# Mutating an antibody Fv against dynein light chain

Our target is dynein light chain from Bilateria: MAASRKAIHYYPLIRHADLCEETKHECVEIIVASCEKFPSNHEAAAKQIKETLDKRCGPSWHCVVGETFALEISYETKNIIYMFLNSNLGVCAWKCS

The starting Fv, with heavy chain (HC) and light chain (LC) each numbered sequentially: VH: QVQLVQSGAEVKKPGSSVKVSCKASGYTFRDSIIHWVRQAPGQGLEWMGEIMIMFDSADYNQRFKGRVTITADESTSTAYMELSSLRSEDTAVYYCAREGLHTLIGFDIWGQGTLVTVSS VL: DIVMTQTPLSLSVTPGQPASISCRSSQSPEETGYLLSLHWYLQKPGQSPQLLIYEDSKRASGVPDRFSGSGSGTDFTLKISRVEAEDVGVYYCMQFAENSYTFGQGTKLEIK

Predicted starting complex, target first:
């Protein structure tokens, strides 16, 4: 009687990353884990991404999670990543003091 | 109605530079990635690099190793590709192409191409 | 870097007959850990390339349903169920990996 569940599998595609390699690895790990934890709640995923990045990589990070969005931002050079999960979920994270 | 219109053909000498323009119309330029692809006579397609308009950030094929600079001007909805230290093997048709920022649909709109001829 | 290998490099087809073009990637998602998407383009004589198939199997806007894409991992196929005269040109596969796009070498389709 055990129910079969469809697992959500997020394959990262780094669309653009202006980061040192150590920070890039941290960002990808944090983003994937957060989106897997909150697959239907993009706001919760974004909050966890930001809070975890601030803790591990120093403040102040910002994050957007969604299938589409428009942005006008200023960010610190070498502190931005844009990636896709499962070809349709976009995540942009950037640091701005 | 969506289109990319490129600058005209150019003839250049070895060692000089060329700058090709690509003007976008019929869509929100900022929501796109502009790619540059070249095709030498009788040869296949070669990806050169891209610019994400929203972030004003470019990435390049390492094979060109600093000879290519890709930029964009949002006020004119125009992307540019500059190739420096030209060689005869850079003779090719240069295309710009659009990809949507939020989708992985490949290059759905292409410019008409710009022939660059490098000869001494 | 990823290598995309197309076969055949050239084919001649009688109108109304099917055609099949293969594209093999040197890498797979299992090997890279990243999503890899494969696209197909047609460049008709004297024209810019045009998108036919994206994300392995999805037809671009305006592409007839006689074109179909399939495959996964490292092996991908473009099929034309009934070749028409307007299908003449060079077909390219393309894949994004390792921060760059890579085209196959092209397959020239001619009418016999």
């Amino acid at each position: 009687m055990a129910a079969s569940r469809k697992a959500i599998h997020y394959y990262p595609l780094i669309r653009h990353a202006d980061l040192c390699e150590e920070t890039k690895h941290e960002c990808v790990e944090i983003i994937v884990a957060s989106c897997e934890k909150f697959p239907s709640n993009h706001e919760a995923a974004a909050k966890q991404i930001k809070e975890t990045l601030d803790k591990r990589c120093g403040p102040s990070w910002h994050c957007v999670v969604g299938e589409t969005f428009a942005l006008e931002i200023s960010y610190e050079t070498k502190n931005i990543i844009y990636m896709f999960l499962n070809s349709n979920l976009g995540v942009c994270a950037w640091k701005c003091s | 109605q969506v289109q990319l219109v490129q600058s005209g053909a150019e003839v250049k000498k070895p060692g000089s530079s060329v700058k090709v323009s690509c003007k976008a119309s019929g869509y929100t330029f900022r929501d796109s990635i502009i790619h540059w692809v070249r095709q030498a006579p009788g040869q296949g397609l070669e990806w050169m690099g891209e610019i994400m308009i929203m972030f004003d950030s470019a990435d390049y094929n390492q094979r060109f190793k600093g000879r290519v600079t890709i930029t964009a001007d949002e006020s004119t909805s125009t992307a540019y590709m500059e190739l420096s230290s030209l060689r005869s093997e850079d003779t090719a048709v240069y295309y710009c192409a659009r990809e949507g920022l939020h989708t992985l649909i490949g290059f759905d709109i292409w410019g008409q191409g710009t022939l660059v001829t490098v000869s001494s | 870097d990823i290598v995309m290998t197309q076969t055949p490099l050239s084919l001649s087809v009688t109108p109304g007959q099917p055609a099949s073009i293969s594209c093999r990637s040197s890498q797979s998602p299992e090997e890279t850990g990243y999503l890899l998407s494969l696209h197909w383009y047609l460049q008709k004589p004297g024209q810019s390339p045009q998108l036919l198939i994206y994300e392995d199997s999805k037809r671009a806007s305006g592409v007839p349903d006689r074109f179909s894409g399939s495959g996964s991992g490292t092996d991908f196929t473009l099929k034309i169920s009934r070749v028409e005269a307007e299908d003449v040109g060079v077909y390219y596969c393309m894949q994004f990996a390792e921060n760059s796009y890579t085209f196959g070498q092209g397959t020239k389709l001619e009418i016999k």

Every structure and every effect on binding here is computed, and none is measured.

## 1. LC Y34D

We begin in CDR-L1 with LC Y34D, which comes out behind in the prediction. The tyrosine rests against target P12 and I14, whereas the aspartate variant cannot be placed reliably on the target. Presumably a short, charged side chain is a poor partner for these nonpolar residues. The starting design remains our baseline.

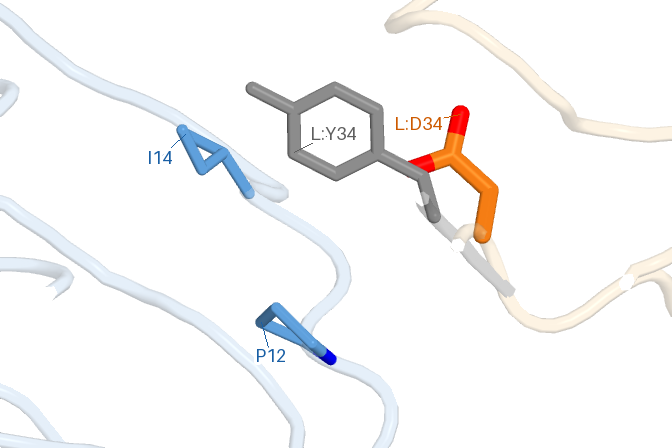
LC Y34D beside target P12 and I14, with the old side chain in gray, the new one in orange and target residues in blue. Each close-up shows one of several predicted models, with close polar atoms joined by dashes; some don't hold up in repeat predictions, and the text doesn't count them.

## 2. LC F96E

Next is LC F96E, in CDR-L3, and computed binding goes up sharply. The phenylalanine lies against target L13, while the glutamate forms a salt bridge with R15 on the same strand. Pairing that positive charge seems to be worth more than the hydrophobic contact.

Other contacts shift too. HC F55 trades target C92 for H16, LC P29 meets target Y11, and LC E55 meets target S87, while HC R30 and HC M54 let go of target L71. This variant becomes the baseline.

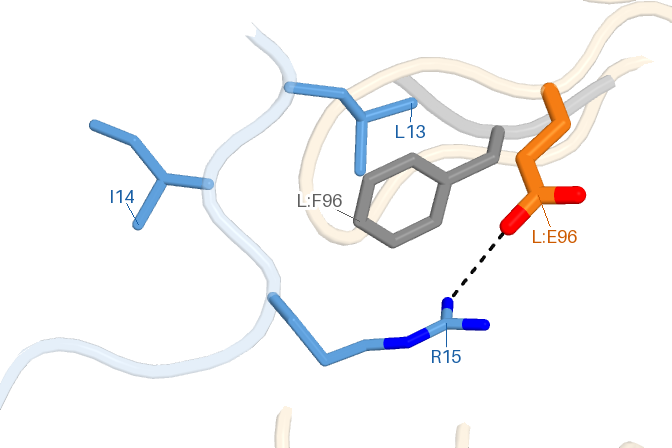
LC F96E with target L13, I14 and R15.

## 3. LC E30W and LC E98V

Now we make two mutations together, LC E30W and LC E98V. Predicted binding is greatly reduced. LC E30, in CDR-L1, only grazes target Y11, but LC E98, in CDR-L3, leans on target I14 and forms a salt bridge with K24 on a target helix.

The variant has no dependable modelled position. Valine cannot keep the salt bridge, which makes it a suspect, although the bulky tryptophan could also be responsible. We keep neither.

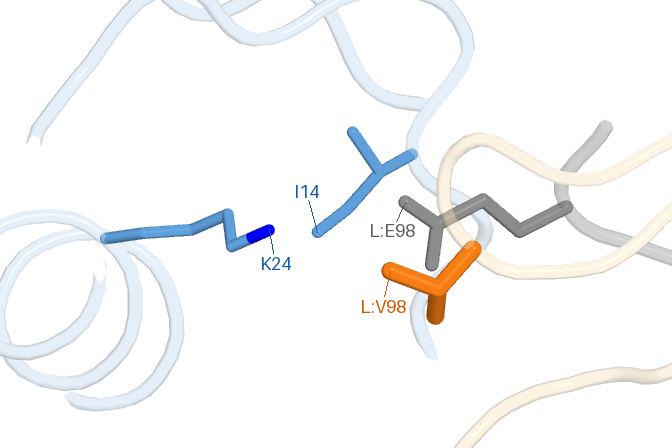
LC E98V with target I14 and K24.

## 4. HC M52I

With HC M52I, in CDR-H2, the modelled interface improves. In the baseline, the methionine sits against target R15. The isoleucine contacts target H16 instead, and nearby HC F55 picks up target Y75. Isoleucine is branched and less flexible than methionine, so it may help settle the loop against the target's strand. We carry it forward.

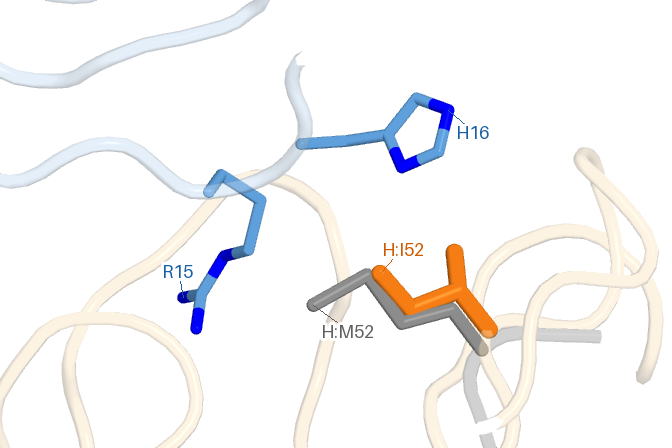
HC M52I beside target R15 and H16.

## 5. LC P29S

Back in CDR-L1, LC P29S leaves predicted binding essentially unchanged. Both proline and serine lie against target Y11, which suggests that this contact does not need proline's rigid ring. The baseline keeps its proline.

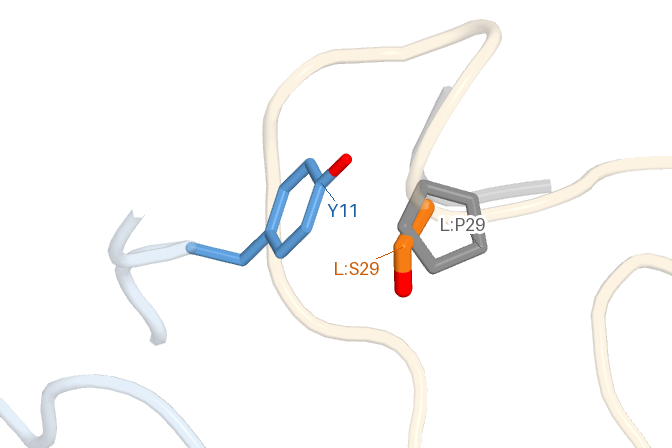
LC P29S next to target Y11.

## 6. HC G100Q

HC G100Q, in CDR-H3, comes out ahead in the prediction. Glycine and glutamine alike only brush target R15, so the contacts do not explain the gain. Replacing glycine restricts a backbone and might steady the loop, but that is conjecture. The glutamine joins the baseline.

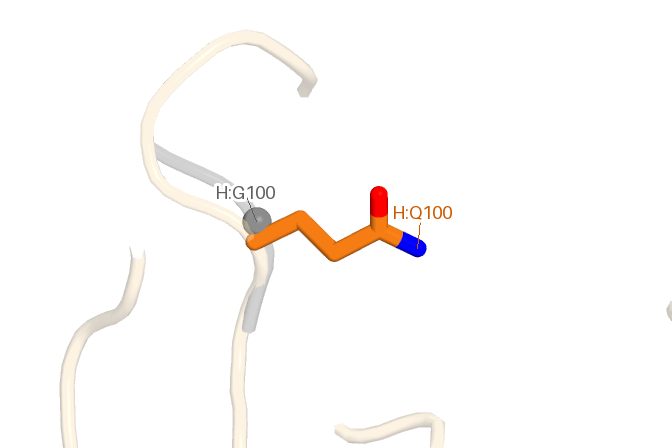
HC G100Q, with no target residue near enough to be drawn.

## 7. LC P29T

This step tries LC P29T, and computed binding stays about level. Threonine takes over the contact with target Y11, just as serine does. Another small, polar side chain is tolerated without any clear benefit, so we stay with proline.

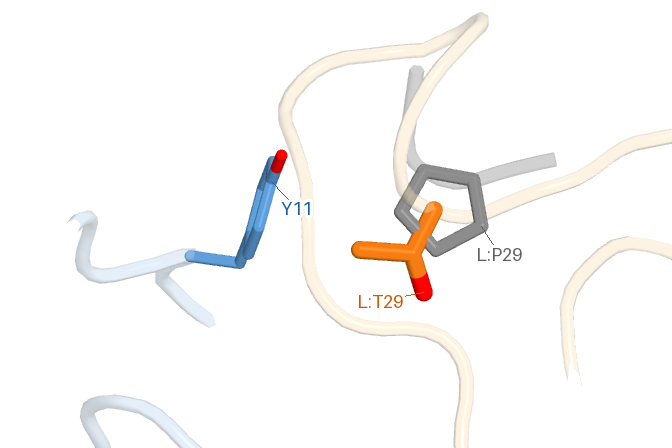
LC P29T next to target Y11.

## 8. LC P29W

What about a much larger residue there? With LC P29W, the modelled interface deteriorates. Tryptophan still meets target Y11, and LC Y34 even gains contacts with target I14 and V28.

Notice that added contacts need not mean a better design, and here they do not account for the result. Since proline, serine and threonine are all tolerated, we might infer that the large ring strains the loop's fit. The baseline stands.

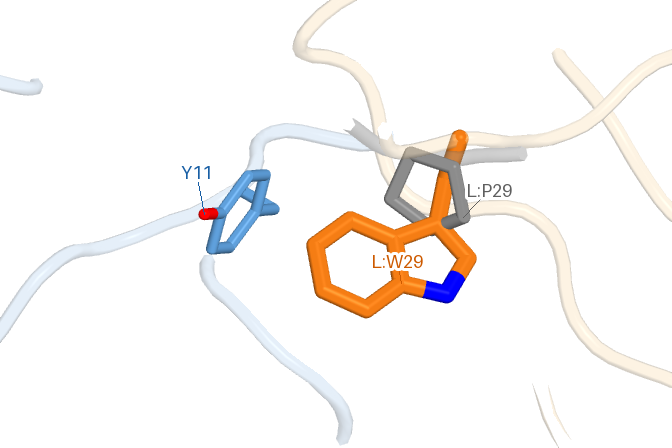
LC P29W next to target Y11.

## 9. HC E99Q and LC S37L

Here HC E99Q, in CDR-H3, comes with LC S37L, in CDR-L1, and predicted binding is improved. HC E99 has a salt bridge with target R15, which the neutral glutamine only skims. LC S37 has no stable contact, and its leucine replacement just reaches target L13. Meanwhile, the backbone of HC Q100 gains a hydrogen bond to target R15, HC L104 loses target L13, and LC E55 loses target S87.

How can the design afford to give up a salt bridge? LC E96 already pairs with target R15, so a second acid may be dispensable. The leucine may also add some nonpolar cover. We cannot divide the credit, and both mutations enter the baseline.

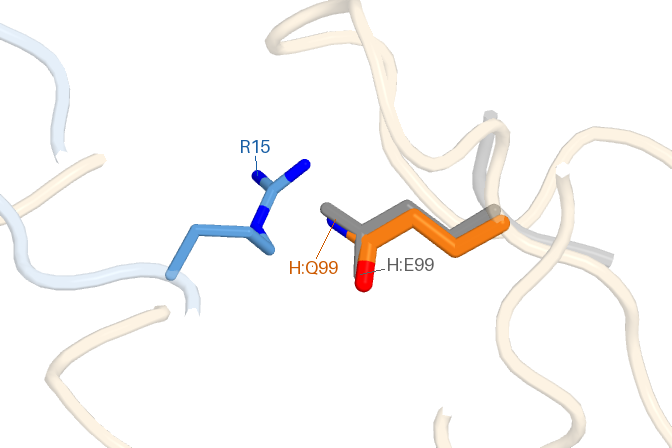
HC E99Q beside target R15.

## 10. LC Y34W

LC Y34W makes no real difference to predicted binding. In this baseline the tyrosine contacts only target P12, while tryptophan spreads over P12, I14 and V28. Elsewhere, LC E96 gains target L13 and HC I52 loses target H16. The gains and the loss may offset each other, or the extra reach may simply matter little. Tyrosine stays.

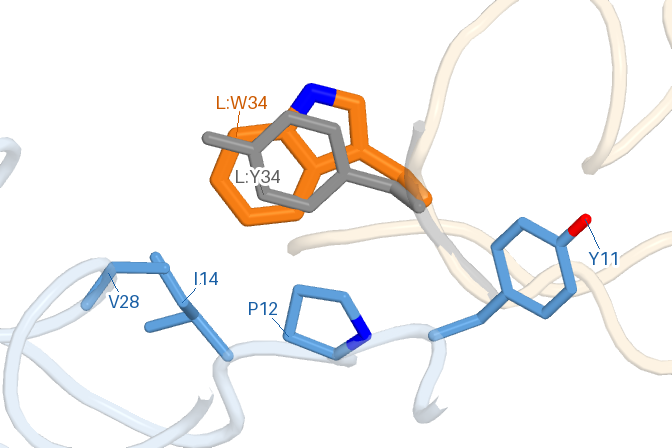
LC Y34W with target Y11, P12, I14 and V28.

## 11. LC E96Q

When we make LC E96Q, computed binding goes down steeply. The salt bridge with target R15 disappears, the glutamine finds no lasting partner, and the Fv docks differently.

Glutamine is nearly the same size as glutamate but carries no charge. Together with the comparison against phenylalanine in step 2, this points to negative charge as the important property here. We keep the glutamate.

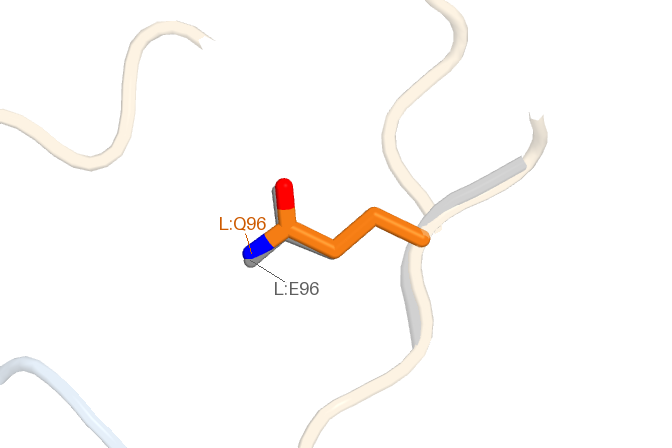
LC E96Q, with the previous binder superimposed on the new pose and no target residue near enough to be drawn.

## 12. HC F55L

HC F55L, in CDR-H2, comes out far behind in the prediction. The phenylalanine nestles among target H16, Y75, I80 and Y82. With leucine, the Fv adopts another pose, and this residue lands on target I30, A33, Q48 and T52.

Leucine is hydrophobic too, so that property alone appears insufficient. The original patch is rich in rings and probably suits a broad, flat aromatic partner. Phenylalanine remains.

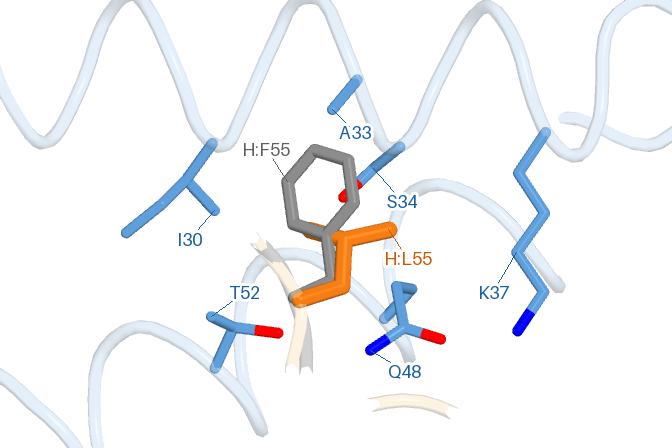
HC F55L, with the previous binder superimposed on the new pose, near target I30, A33, S34, K37, Q48 and T52.

## 13. LC Y34F

With LC Y34F, the modelled interface holds roughly steady. Phenylalanine preserves the contact with target P12, so the tyrosine hydroxyl seems unnecessary. All three aromatic residues fare alike here, whereas aspartate falls behind in the starting design, a pattern consistent with a need for nonpolar surface. We leave the baseline as it is.

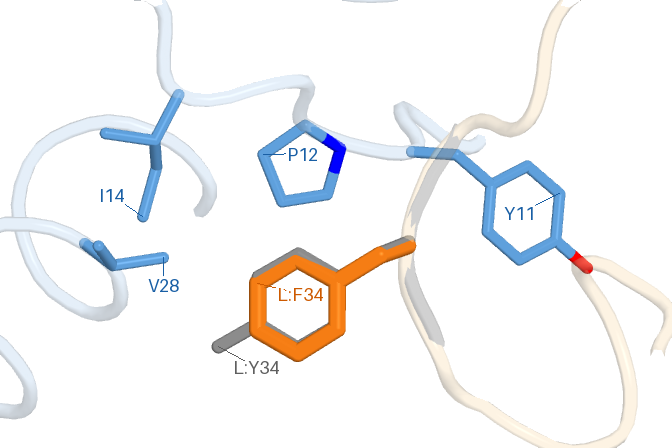
LC Y34F with target Y11, P12, I14 and V28.

## 14. LC K58T

We turn to CDR-L2 with LC K58T, and predicted binding is about the same. Neither lysine nor threonine makes a persistent contact with the target, which probably explains why shortening the side chain and removing its charge has so little effect. The mutation is not carried forward.

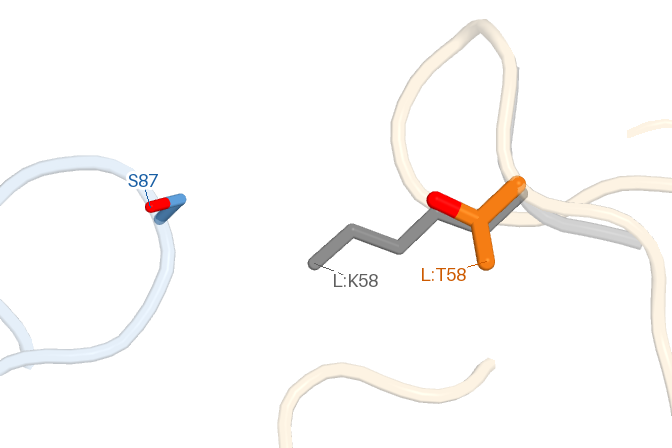
LC K58T with target S87.

## 15. HC H102K and LC L35W

Combining HC H102K with LC L35W makes the modelled interface deteriorate badly. In CDR-H3, the histidine fits against target A70 and Y82 and hydrogen-bonds to that tyrosine. The flexible lysine makes only glancing contacts with these and nearby residues, including target R15, whose positive charge might repel it.

In CDR-L1, tryptophan keeps the leucine's contacts with target Y11, L13 and N86, retains the backbone hydrogen bond with P12, and adds L85. Elsewhere, HC L104 exchanges target S87 for N88, and LC Y34 gains target I14. Losing the histidine looks the likelier cause, but neither mutation is tested alone. Both are dropped.

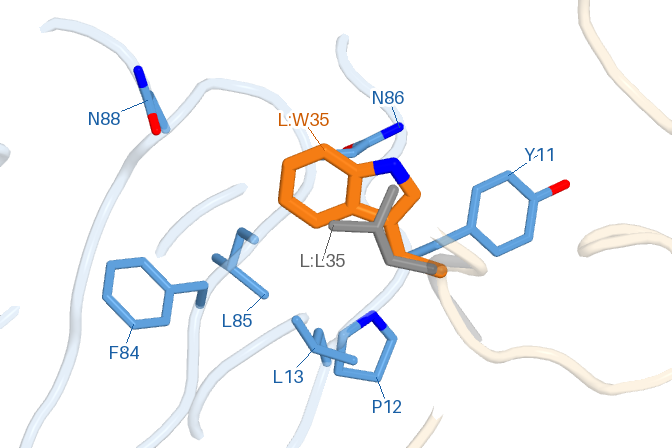
LC L35W among target Y11, P12, L13, F84, L85, N86 and N88.

## What this target wants

The best design overall is the baseline from step 9, carrying HC M52I, HC E99Q, HC G100Q, LC S37L and LC F96E. It comes out far ahead of the start in the prediction, and its interface is modelled with confidence.

Its sequence is: VH: QVQLVQSGAEVKKPGSSVKVSCKASGYTFRDSIIHWVRQAPGQGLEWMGEIIIMFDSADYNQRFKGRVTITADESTSTAYMELSSLRSEDTAVYYCARQQLHTLIGFDIWGQGTLVTVSS VL: DIVMTQTPLSLSVTPGQPASISCRSSQSPEETGYLLLLHWYLQKPGQSPQLLIYEDSKRASGVPDRFSGSGSGTDFTLKISRVEAEDVGVYYCMQEAENSYTFGQGTKLEIK

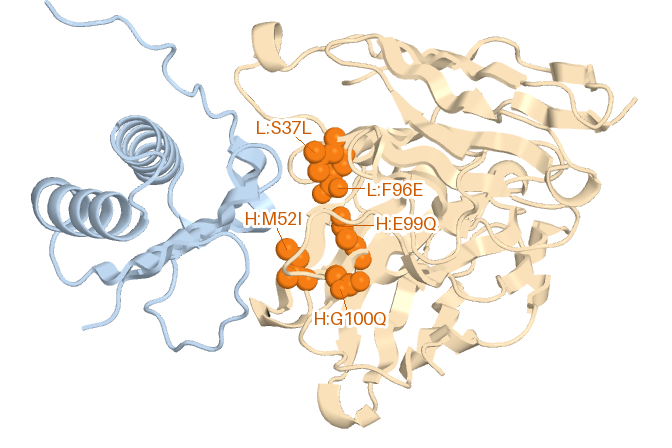
The whole final complex, with the target in pale blue, the binder in pale orange and side chains that differ from the start as orange spheres.

The predictions most clearly favor an acid at LC 96, facing target R15, and an aromatic ring at HC 55, among target H16, Y75, I80 and Y82. Target R15 also takes hydrogen bonds from the backbone of HC Q100, L101 and T103. Isoleucine is preferred to methionine at HC 52, and glutamine to glycine at HC 100, while HC Q99 and LC L37 are supported only as a pair.

The predictions also favor retaining HC H102 at target Y82, LC E98 at target K24, and LC L35 against target Y11 and L13, though that evidence comes from paired mutations. HC R30 pairs with target E72, and HC L104 covers target F84 and S87, but neither is varied here.

There is more freedom at LC 34, where any of the three aromatics serves, and at LC 29, where a small residue suffices. For predicted binding, the changes to avoid are aspartate at LC 34, tryptophan at LC 29 and, above all, two that look conservative: glutamine for glutamate at LC 96, and leucine for phenylalanine at HC 55.